# Minibinder design against an archaeal YbaK/aminoacyl-tRNA synthetase-associated domain-containing protein

Target sequence: MNNVTKQIKELLESMNFNYKLLEHEPTPTSQIAAKVRGTSESQGAKAIVLRSRGKFLICVLPGNRKIDLAKMRAVIGEKSLSMATPDEVLKATGCVVGGVPPFGNLFSIPVYLDKSMLKNDEIAFNAGVQTASIVMKSEDYVKAVKPIIEEFSMTMS

Starting binder: SEEEIEDQEFLVEEDEIEIMLLMKAIMYFIKKGDKKKSKKYIKMLMEQLKKLIERAEKLAKMLR

This is the structural model for those sequences.
């Protein structure tokens, strides 16, 4: 079992939160992940590692939405915003890109959760690798991670 | 504007990550002998590459 996956399971179990662990083939897109998991795209919590002024942050938003950069800059009070490189992601989280879970608290990286994620009773996400997912209650996720809840996504169009 | 250029650069970075994830999935399914999924994801990769080309062309025009 992947070390980060194990850390997530231990955290959730220590808090007595229920979750479902799914093992599956790689899911290169949110659409494919939803099909493999048997969930809607909006239930998929994608975790995107960004960099601003030398510091990392993780944005968590539904798989069928994208980051609104103007809103995200306003949320963090910074104009500088870029994708963390694959090497930066691996070093900061121990996960390869595409496998990062929305658990920045495990990496000492602040988590910003898009408010629209909370419209789902359950959320699903990559659990430290691209071949494992966790499904759990969104309210339990918020308690486990204590993210900064903001509005920073927009519809894909 | 400078902000619009930075936004296009971010979108290019996003496209590059999506392409990388598709390539990794393709290699996985080739090794498993799953020709059907390999072909499906190659088609998706080709579509994503077209998007990247279009975005790069837009960025190039904005820098002129």
């Amino acid at each position: 079992m992947n070390n980060v996956t194990k850390q997530i399971k231990e955290l959730l179990e220590s808090m007595n939160f229920n979750y479902k662990l799914l093992e599956h083939e790689p899911t290169p897109t949110s659409q494919i992940a939803a099909k493999v998991r048997g969930t809607s795209e909006s239930q998929g919590a994608k975790a995107i590692v960004l960099r601003s002024r030398g510091k990392f942050l993780i944005c968590v938003l539904p798989g069928n939405r994208k980051i609104d950069l103007a809103k995200m800059r306003a949320v963090i009070g910074e104009k500088s915003l870029s994708m963390a490189t694959p090497d930066e992601v691996l070093k900061a989280t121990g996960c390869v890109v595409g496998g990062v879970p929305p658990f920045g608290n495990l990496f000492s990286i602040p988590v910003y959760l898009d408010k629209s994620m909370l419209k789902n009773d359950e959320i699903a996400f990559n659990a430290g690798v691209q071949t494992a997912s966790i499904v759990m209650k969104s309210e339990d996720y918020v308690k486990a991670v204590k993210p900064i809840i903001e509005e920073f996504s927009m519809t894909m169009s | 504007s400078e902000e619009e250029i930075e936004d296009q650069e971010f979108l290019v970075e996003e496209d590059e990550i999506e392409i990388m994830l598709l390539m990794k999935a393709i290699m996985y399914f080739i090794k498993k002998g799953d020709k059907k999924k390999s072909k499906k994801y190659i088609k998706m990769l080709m579509e994503q590459l077209k998007k990247l080309i279009e975005r790069a062309e837009k960025l190039a025009k904005m820098l002129r």

All structures and binding effects described here were predicted by computer, not measured.

## Round 1

The predicted affinity of the Asp7→Leu + Ile17→Tyr + Tyr41→Arg variant came out behind that of its parent, the starting binder. Leu7 could not keep the aspartate's salt bridge to target Arg73, and Tyr17 traded target Pro86 for Met83. Arg41 paired with target Glu25 but left Pro28. The new charge pair apparently did not cover the losses.

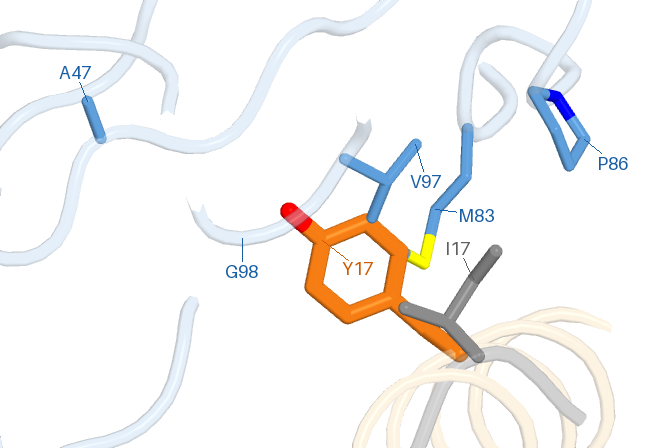
Ile17→Tyr near target Met83, Pro86 and Val97, with the old side chain gray, the new one orange and target residues blue. These views use one predicted model apiece and draw its polar contacts as dashes; a bond that most other predictions lack is treated as absent in the text.

## Round 2

After Phe10→Tyr + Lys24→Asp, predicted affinity was higher. Tyr10 kept a ring against the target's hydrophobic Leu50, Leu69 and Met83, while position 24 stayed at the fringe. Binder Lys40 also no longer sat near the like charge of target Lys35. The contacts did not single out a cause. Both mutations passed into the new parent.

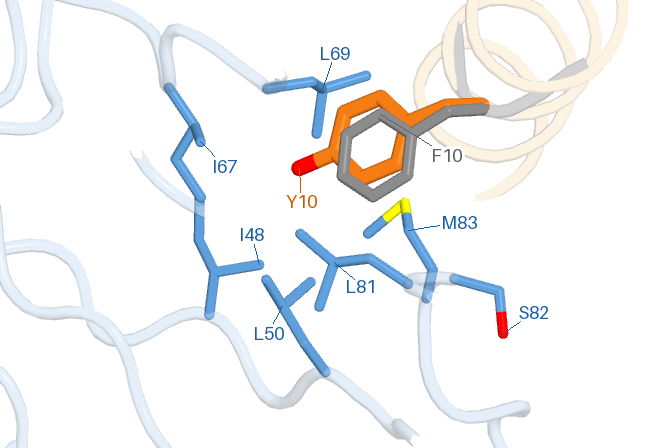
Phe10→Tyr among target Leu50, Leu69 and Met83.

## Round 3

When Glu6→Gln + Glu13→Ser + Glu54→Arg was introduced, modelled binding improved. Glu6 had formed a salt bridge with target Arg73. Gln6, whose amide can both donate and accept, hydrogen-bonded to that arginine and to the target's Leu81 backbone, and lay against Ser80 and Leu81. This was the likeliest source of the gain, since Ser13 merely stayed on target Met83 and position 54 had no lasting contact. All three were carried forward.

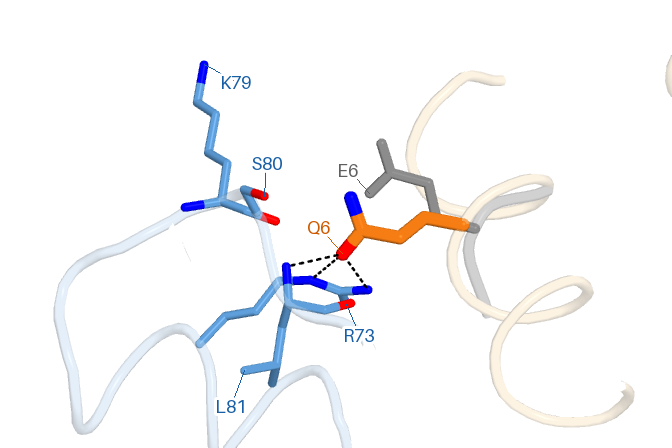
Glu6→Gln beside target Arg73, Ser80 and Leu81.

## Round 4

Set against the parent, Glu3→Arg + Tyr10→Met + Ile17→Leu came out behind in computed affinity. Arg3 put a positive charge beside target Arg73 in place of a salt bridge. Met10 and Leu17 retained their predecessors' partners, but flexible methionine may have covered the hydrophobic patch less well than a ring.

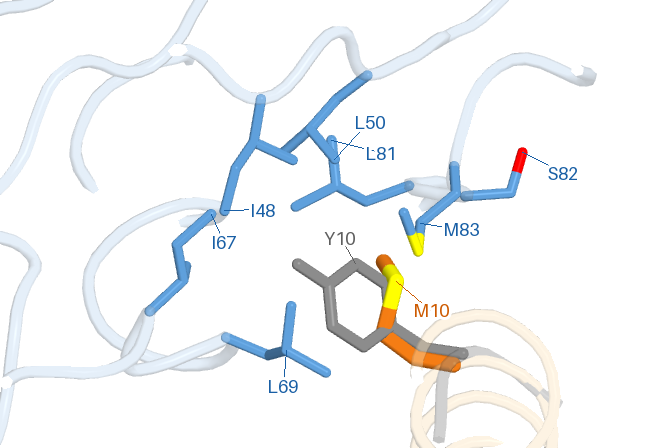
Tyr10→Met against target Leu50, Leu69, Leu81 and Met83.

## Round 5

After Glu14→Gln + Leu21→Glu + Leu22→Ala, expected affinity was lower. Both leucines had rested on target Pro28. Glu21 brought a charge to that nonpolar ring and Ala22 scarcely reached it, probably outweighing Gln14's closer contact with target Met83.

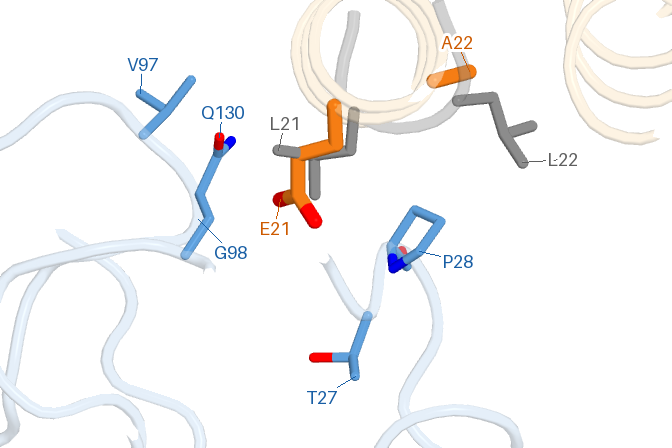
Leu21→Glu + Leu22→Ala around target Pro28 and Gly98.

## Round 6

With Glu3→Arg + Gln6→Glu + Glu14→Lys, predicted binding was essentially unchanged, and the parent was kept. Arg3 again faced target Arg73, Glu6 lacked the glutamine's hydrogen bonds, and Tyr10 slipped off target Leu50, while Lys14 settled against Met83. The contacts did not explain the tie, which suggested that Arg3 alone might not account for round 4.

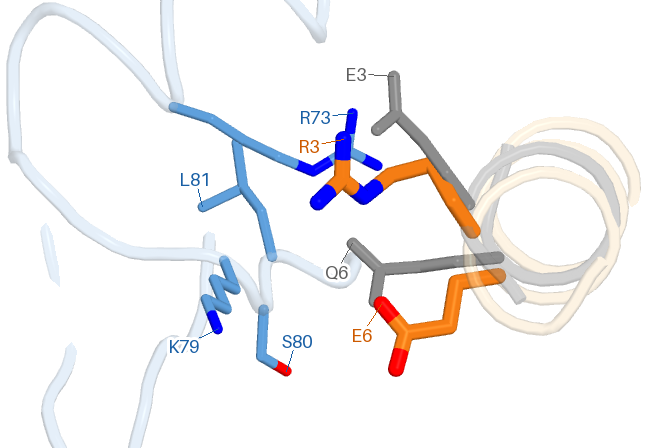
Gln6→Glu + Glu3→Arg near target Arg73, Lys79 and Leu81.

## Round 7

The modelled affinity of Asp7→Ser + Glu14→Gln + Met44→Tyr fell far behind the parent's. Small, neutral Ser7 only grazed target Leu69 and Arg73, and Glu3 lost its hold on that arginine too. Gln14 met target Met83 and Tyr44 stayed on Ile32, so the loss of both acidic links to Arg73 was the most plausible cause.

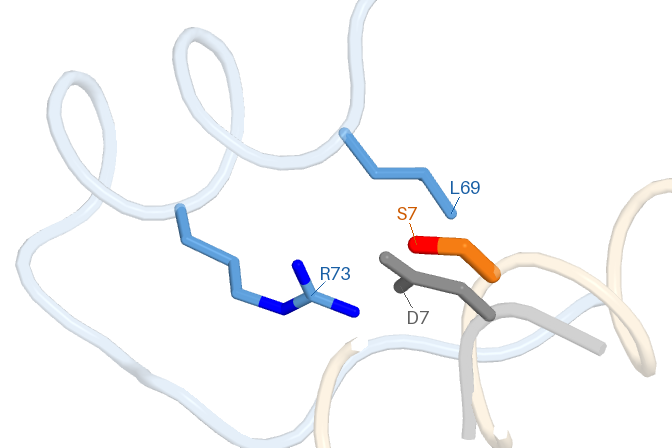
Asp7→Ser facing target Leu69 and Arg73.

## Round 8

After Glu3→Asp + Tyr10→Leu + Met44→Glu, computed affinity was much lower. The shorter Asp3 no longer reached target Arg73, Leu10 let go of target Leu50 and Ser82, and charged Glu44 hardly met target Ile32, which methionine had covered. Separate parts of the interface thinned at once, so no single mutation could be blamed.

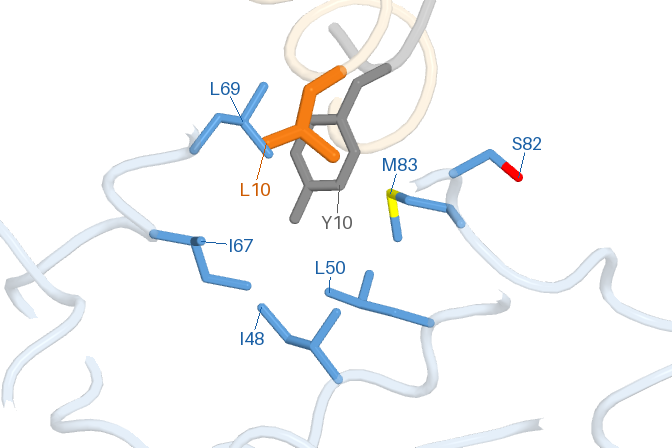
Tyr10→Leu near target Leu50, Leu69 and Met83.

## Round 9

Introducing Ile17→Arg + Leu21→Thr left predicted binding about the same, and neither was adopted. Arg17 kept the isoleucine's contacts with target Met83 and Val97, reached Ile48 and hydrogen-bonded to the Ala47 backbone. Thr21 stayed on target Pro28 and bonded to its backbone. The new bonds may only have repaid the cost of taking polar groups out of water.

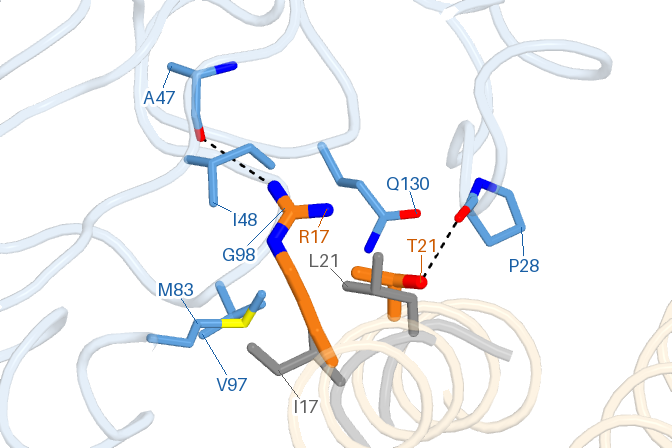
Ile17→Arg + Leu21→Thr with target Pro28, Ala47, Ile48 and Val97.

## Round 10

The Gln6→Ser + Ile17→Asn + Ala25→Val variant came out even with the parent in expected affinity and was set aside. Ser6 lost the hydrogen bonds to target Arg73 and Leu81. Asn17 added target Pro86, and Val25 spread from target Pro28 to Pro26 and Thr27, so gains and losses perhaps cancelled.

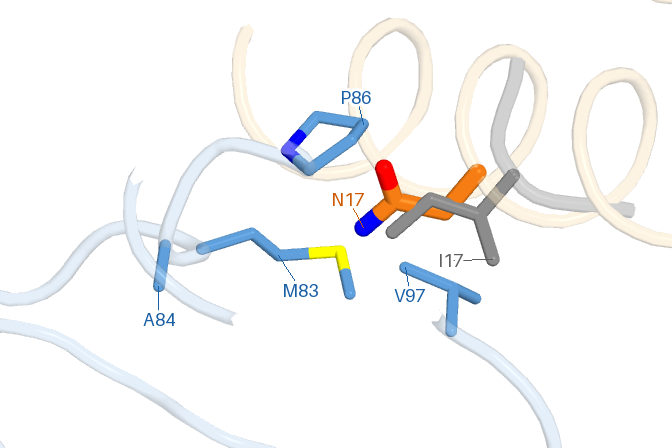
Ile17→Asn beside target Met83, Pro86 and Val97.

## Round 11

After Tyr10→Arg + Glu14→Leu + Ala25→Val, modelled affinity was far lower. Arg10 held only target Leu69, abandoning Leu50, Ser82 and Met83, and Glu3's salt bridge to target Arg73 disappeared. Leu14 gained contact with target Met83, and Val25 sat as in the previous round. A charged side chain in the hydrophobic patch was the leading suspect.

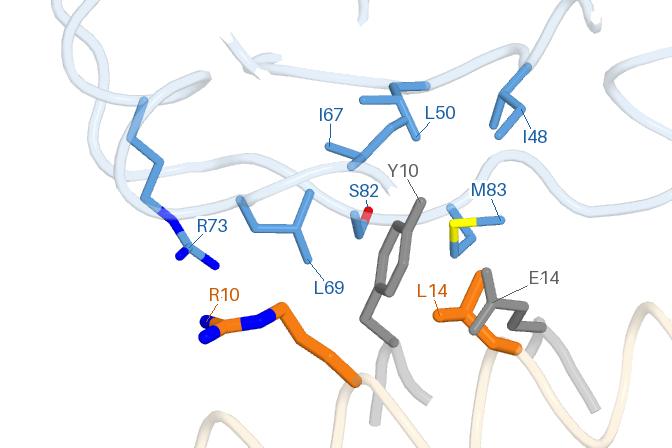
Tyr10→Arg + Glu14→Leu near target Leu50, Leu69, Arg73 and Met83.

## Round 12

When Glu3→Asp + Ala25→Asn + Met44→Ile was introduced, predicted binding weakened. Asn25 found a hydrogen bond to the backbone of target Thr27, but Asp3 again missed Arg73. Ile44 only brushed target Ile32, suggesting that methionine's reach mattered as well as its hydrophobicity.

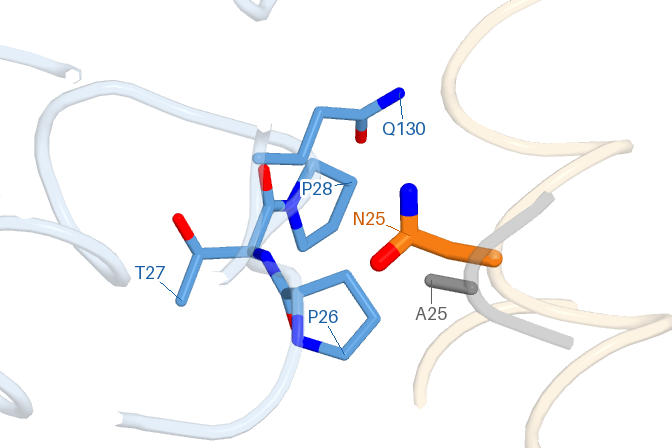
Ala25→Asn beside target Pro26, Thr27 and Pro28.

## Round 13

Against the parent, Glu3→Gln + Ala25→Leu + Tyr28→Lys came out far behind in computed affinity. Gln3 exchanged the salt bridge to target Arg73 for a hydrogen bond to the Lys79 backbone, and Gln6 also lost its bond to the arginine. Leu25 covered more of the target loop around Pro26, but Lys28 left Glu25 and Pro26 for a hydrogen bond to target Gln130. Losses at both ends of the binder's first helix probably added up.

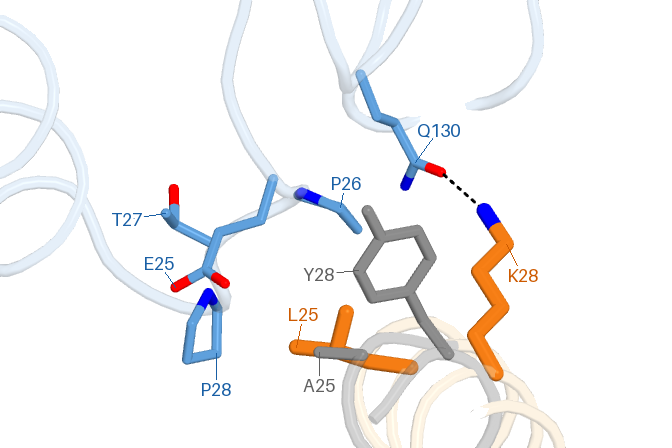
Ala25→Leu + Tyr28→Lys near target Glu25, Pro26, Pro28 and Gln130.

## Round 14

After Glu3→Trp + Glu14→Asp + Tyr28→Arg, expected affinity was lower. Trp3 lay against target Arg73 and Lys79 but offered no countercharge, and Asp14 touched target Met83. Arg28 kept target Pro26 yet lost Glu25, forming no salt bridge despite the opposite charges. A ring seemed better suited to this loop.

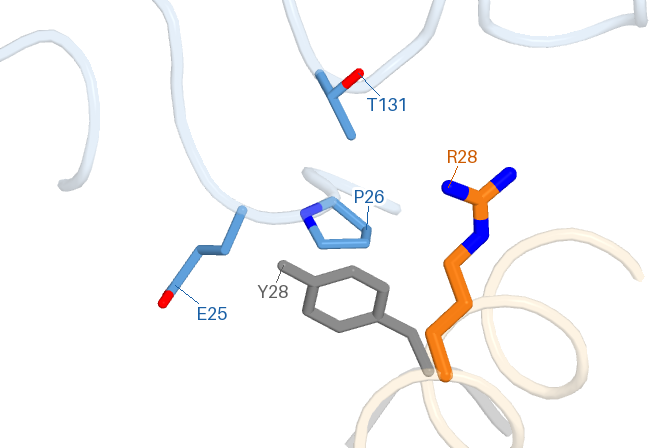
Tyr28→Arg near target Glu25 and Pro26.

## Round 15

Introducing Asp7→Tyr + Tyr10→Ala greatly weakened modelled binding, and the binder shifted on the target. Tyr7 left target Leu69 and Arg73 for Met154, while Ala10 touched Ile67 and Leu69 but lost Leu50 and Met83. Binder Glu9 replaced Glu3 as a partner of Arg73. Together, Asp7 and Tyr10 appeared to have fixed the helix in place.

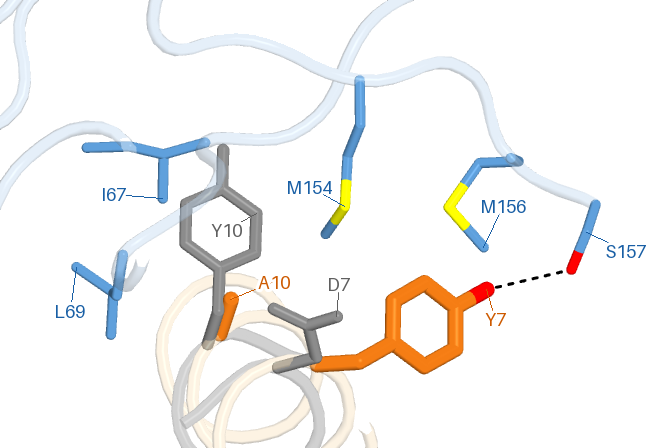
Tyr10→Ala + Asp7→Tyr near target Ile67, Leu69 and Met154, with the old binder laid onto the new pose.

## Round 16

The predicted affinity of Ile17→Thr + Lys37→Gln came out level with that of the parent, which was retained. Thr17 kept target Val97 but lost Met83, and Gln37 gave up the salt bridge to target Glu25. Neither lost contact seemed essential.

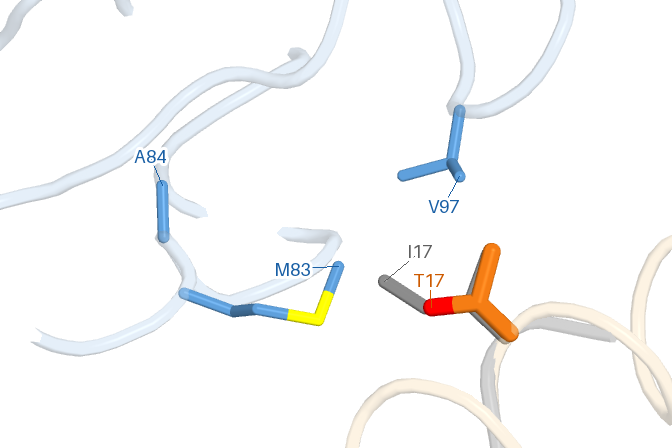
Ile17→Thr near target Met83 and Val97.

## Round 17

After Asp15→Ala + Met20→Ile + Tyr28→Trp, computed affinity was higher. Trp28 kept target Glu25 and Pro26, and its larger ring reached Thr131. Ile20 added target Val97 to Pro86, while position 15 stayed off the interface. Binder Leu21 and Ala25 also gained target Val97 and Pro26, respectively. Broader nonpolar contact plausibly explained the gain, and all three mutations entered the parent.

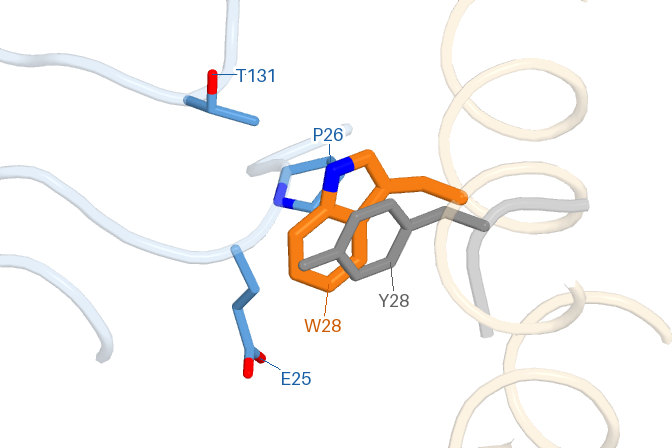
Tyr28→Trp with target Glu25, Pro26 and Thr131.

## Round 18

When Ala25→Phe + Trp28→Ile + Tyr41→Trp was introduced, predicted binding weakened. Phe25 traded target Pro26 for Ile32, Ile28 fell short of target Thr131, and Trp41 lost target Pro28. Binder Phe29 also came away from target Glu25 and Pro26, and Lys37 lost its salt bridge. The redistributed bulk probably spoiled the fit around this loop.

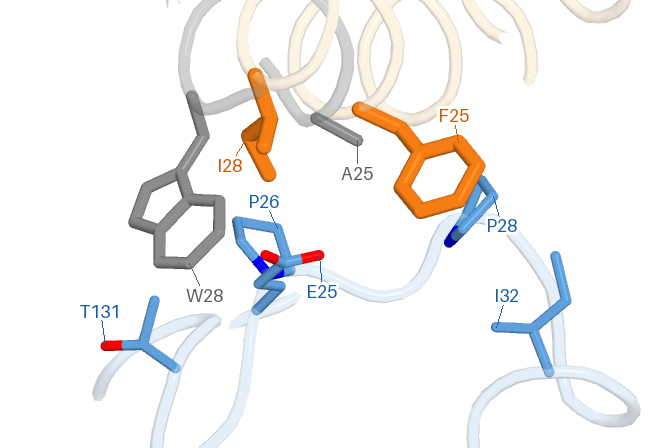
Ala25→Phe + Trp28→Ile near target Pro26, Pro28, Ile32 and Thr131.

## Final design

The round 17 design, carrying the mutations of rounds 2, 3 and 17, was the best overall. Its predicted binding was far better than the starting binder's, and its interface was modelled with confidence.

Final binder: SEEEIQDQEYLVSEAEIEIILLMDAIMWFIKKGDKKKSKKYIKMLMEQLKKLIRRAEKLAKMLR

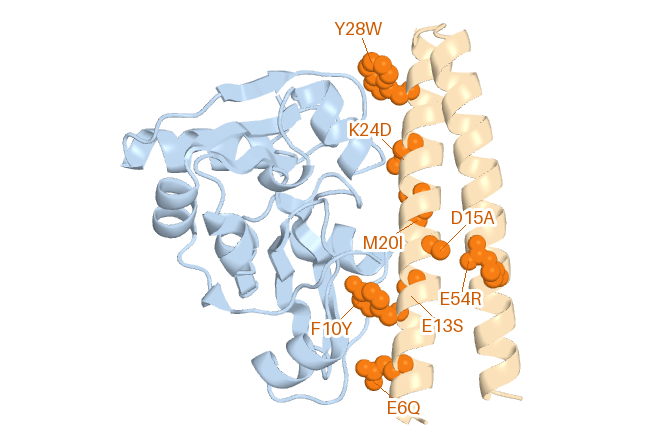
The final complex, with the target pale blue, the binder pale orange and side chains that differ from the start as orange spheres.

## What the predictions favored

Mutations were always tested in groups, so the preferences at individual positions were inferences.

The predictions favored an aromatic ring at binder position 10, over target Leu50, Leu69 and Met83, and an acid at position 7, paired with target Arg73. Every variant with a nonaromatic residue at 10 or without Asp7 fared worse. Glu3 and Gln6 completed the polar cluster around Arg73, although both could be replaced in a variant that tied. Aspartate at 3 appeared too short.

Along the rest of the first helix, the models favored nonpolar cover: Ile20 on target Pro86 and Val97, Leu21 and Leu22 on target Pro28, and the rings of Trp28 and Phe29 on target Glu25 and Pro26. Binder position 25 did best when small, and position 17 accepted several polar side chains. On the second helix, Tyr41 and Met44 covered target Ile32, and no variant replacing either matched its parent.

The changes to avoid, by these predictions, were removing the ring at binder position 10 or 28, stripping the acids from around target Arg73, and placing an acid against target Pro28 or Ile32. Extra hydrogen bonds or salt bridges did not reliably make up for lost nonpolar contact.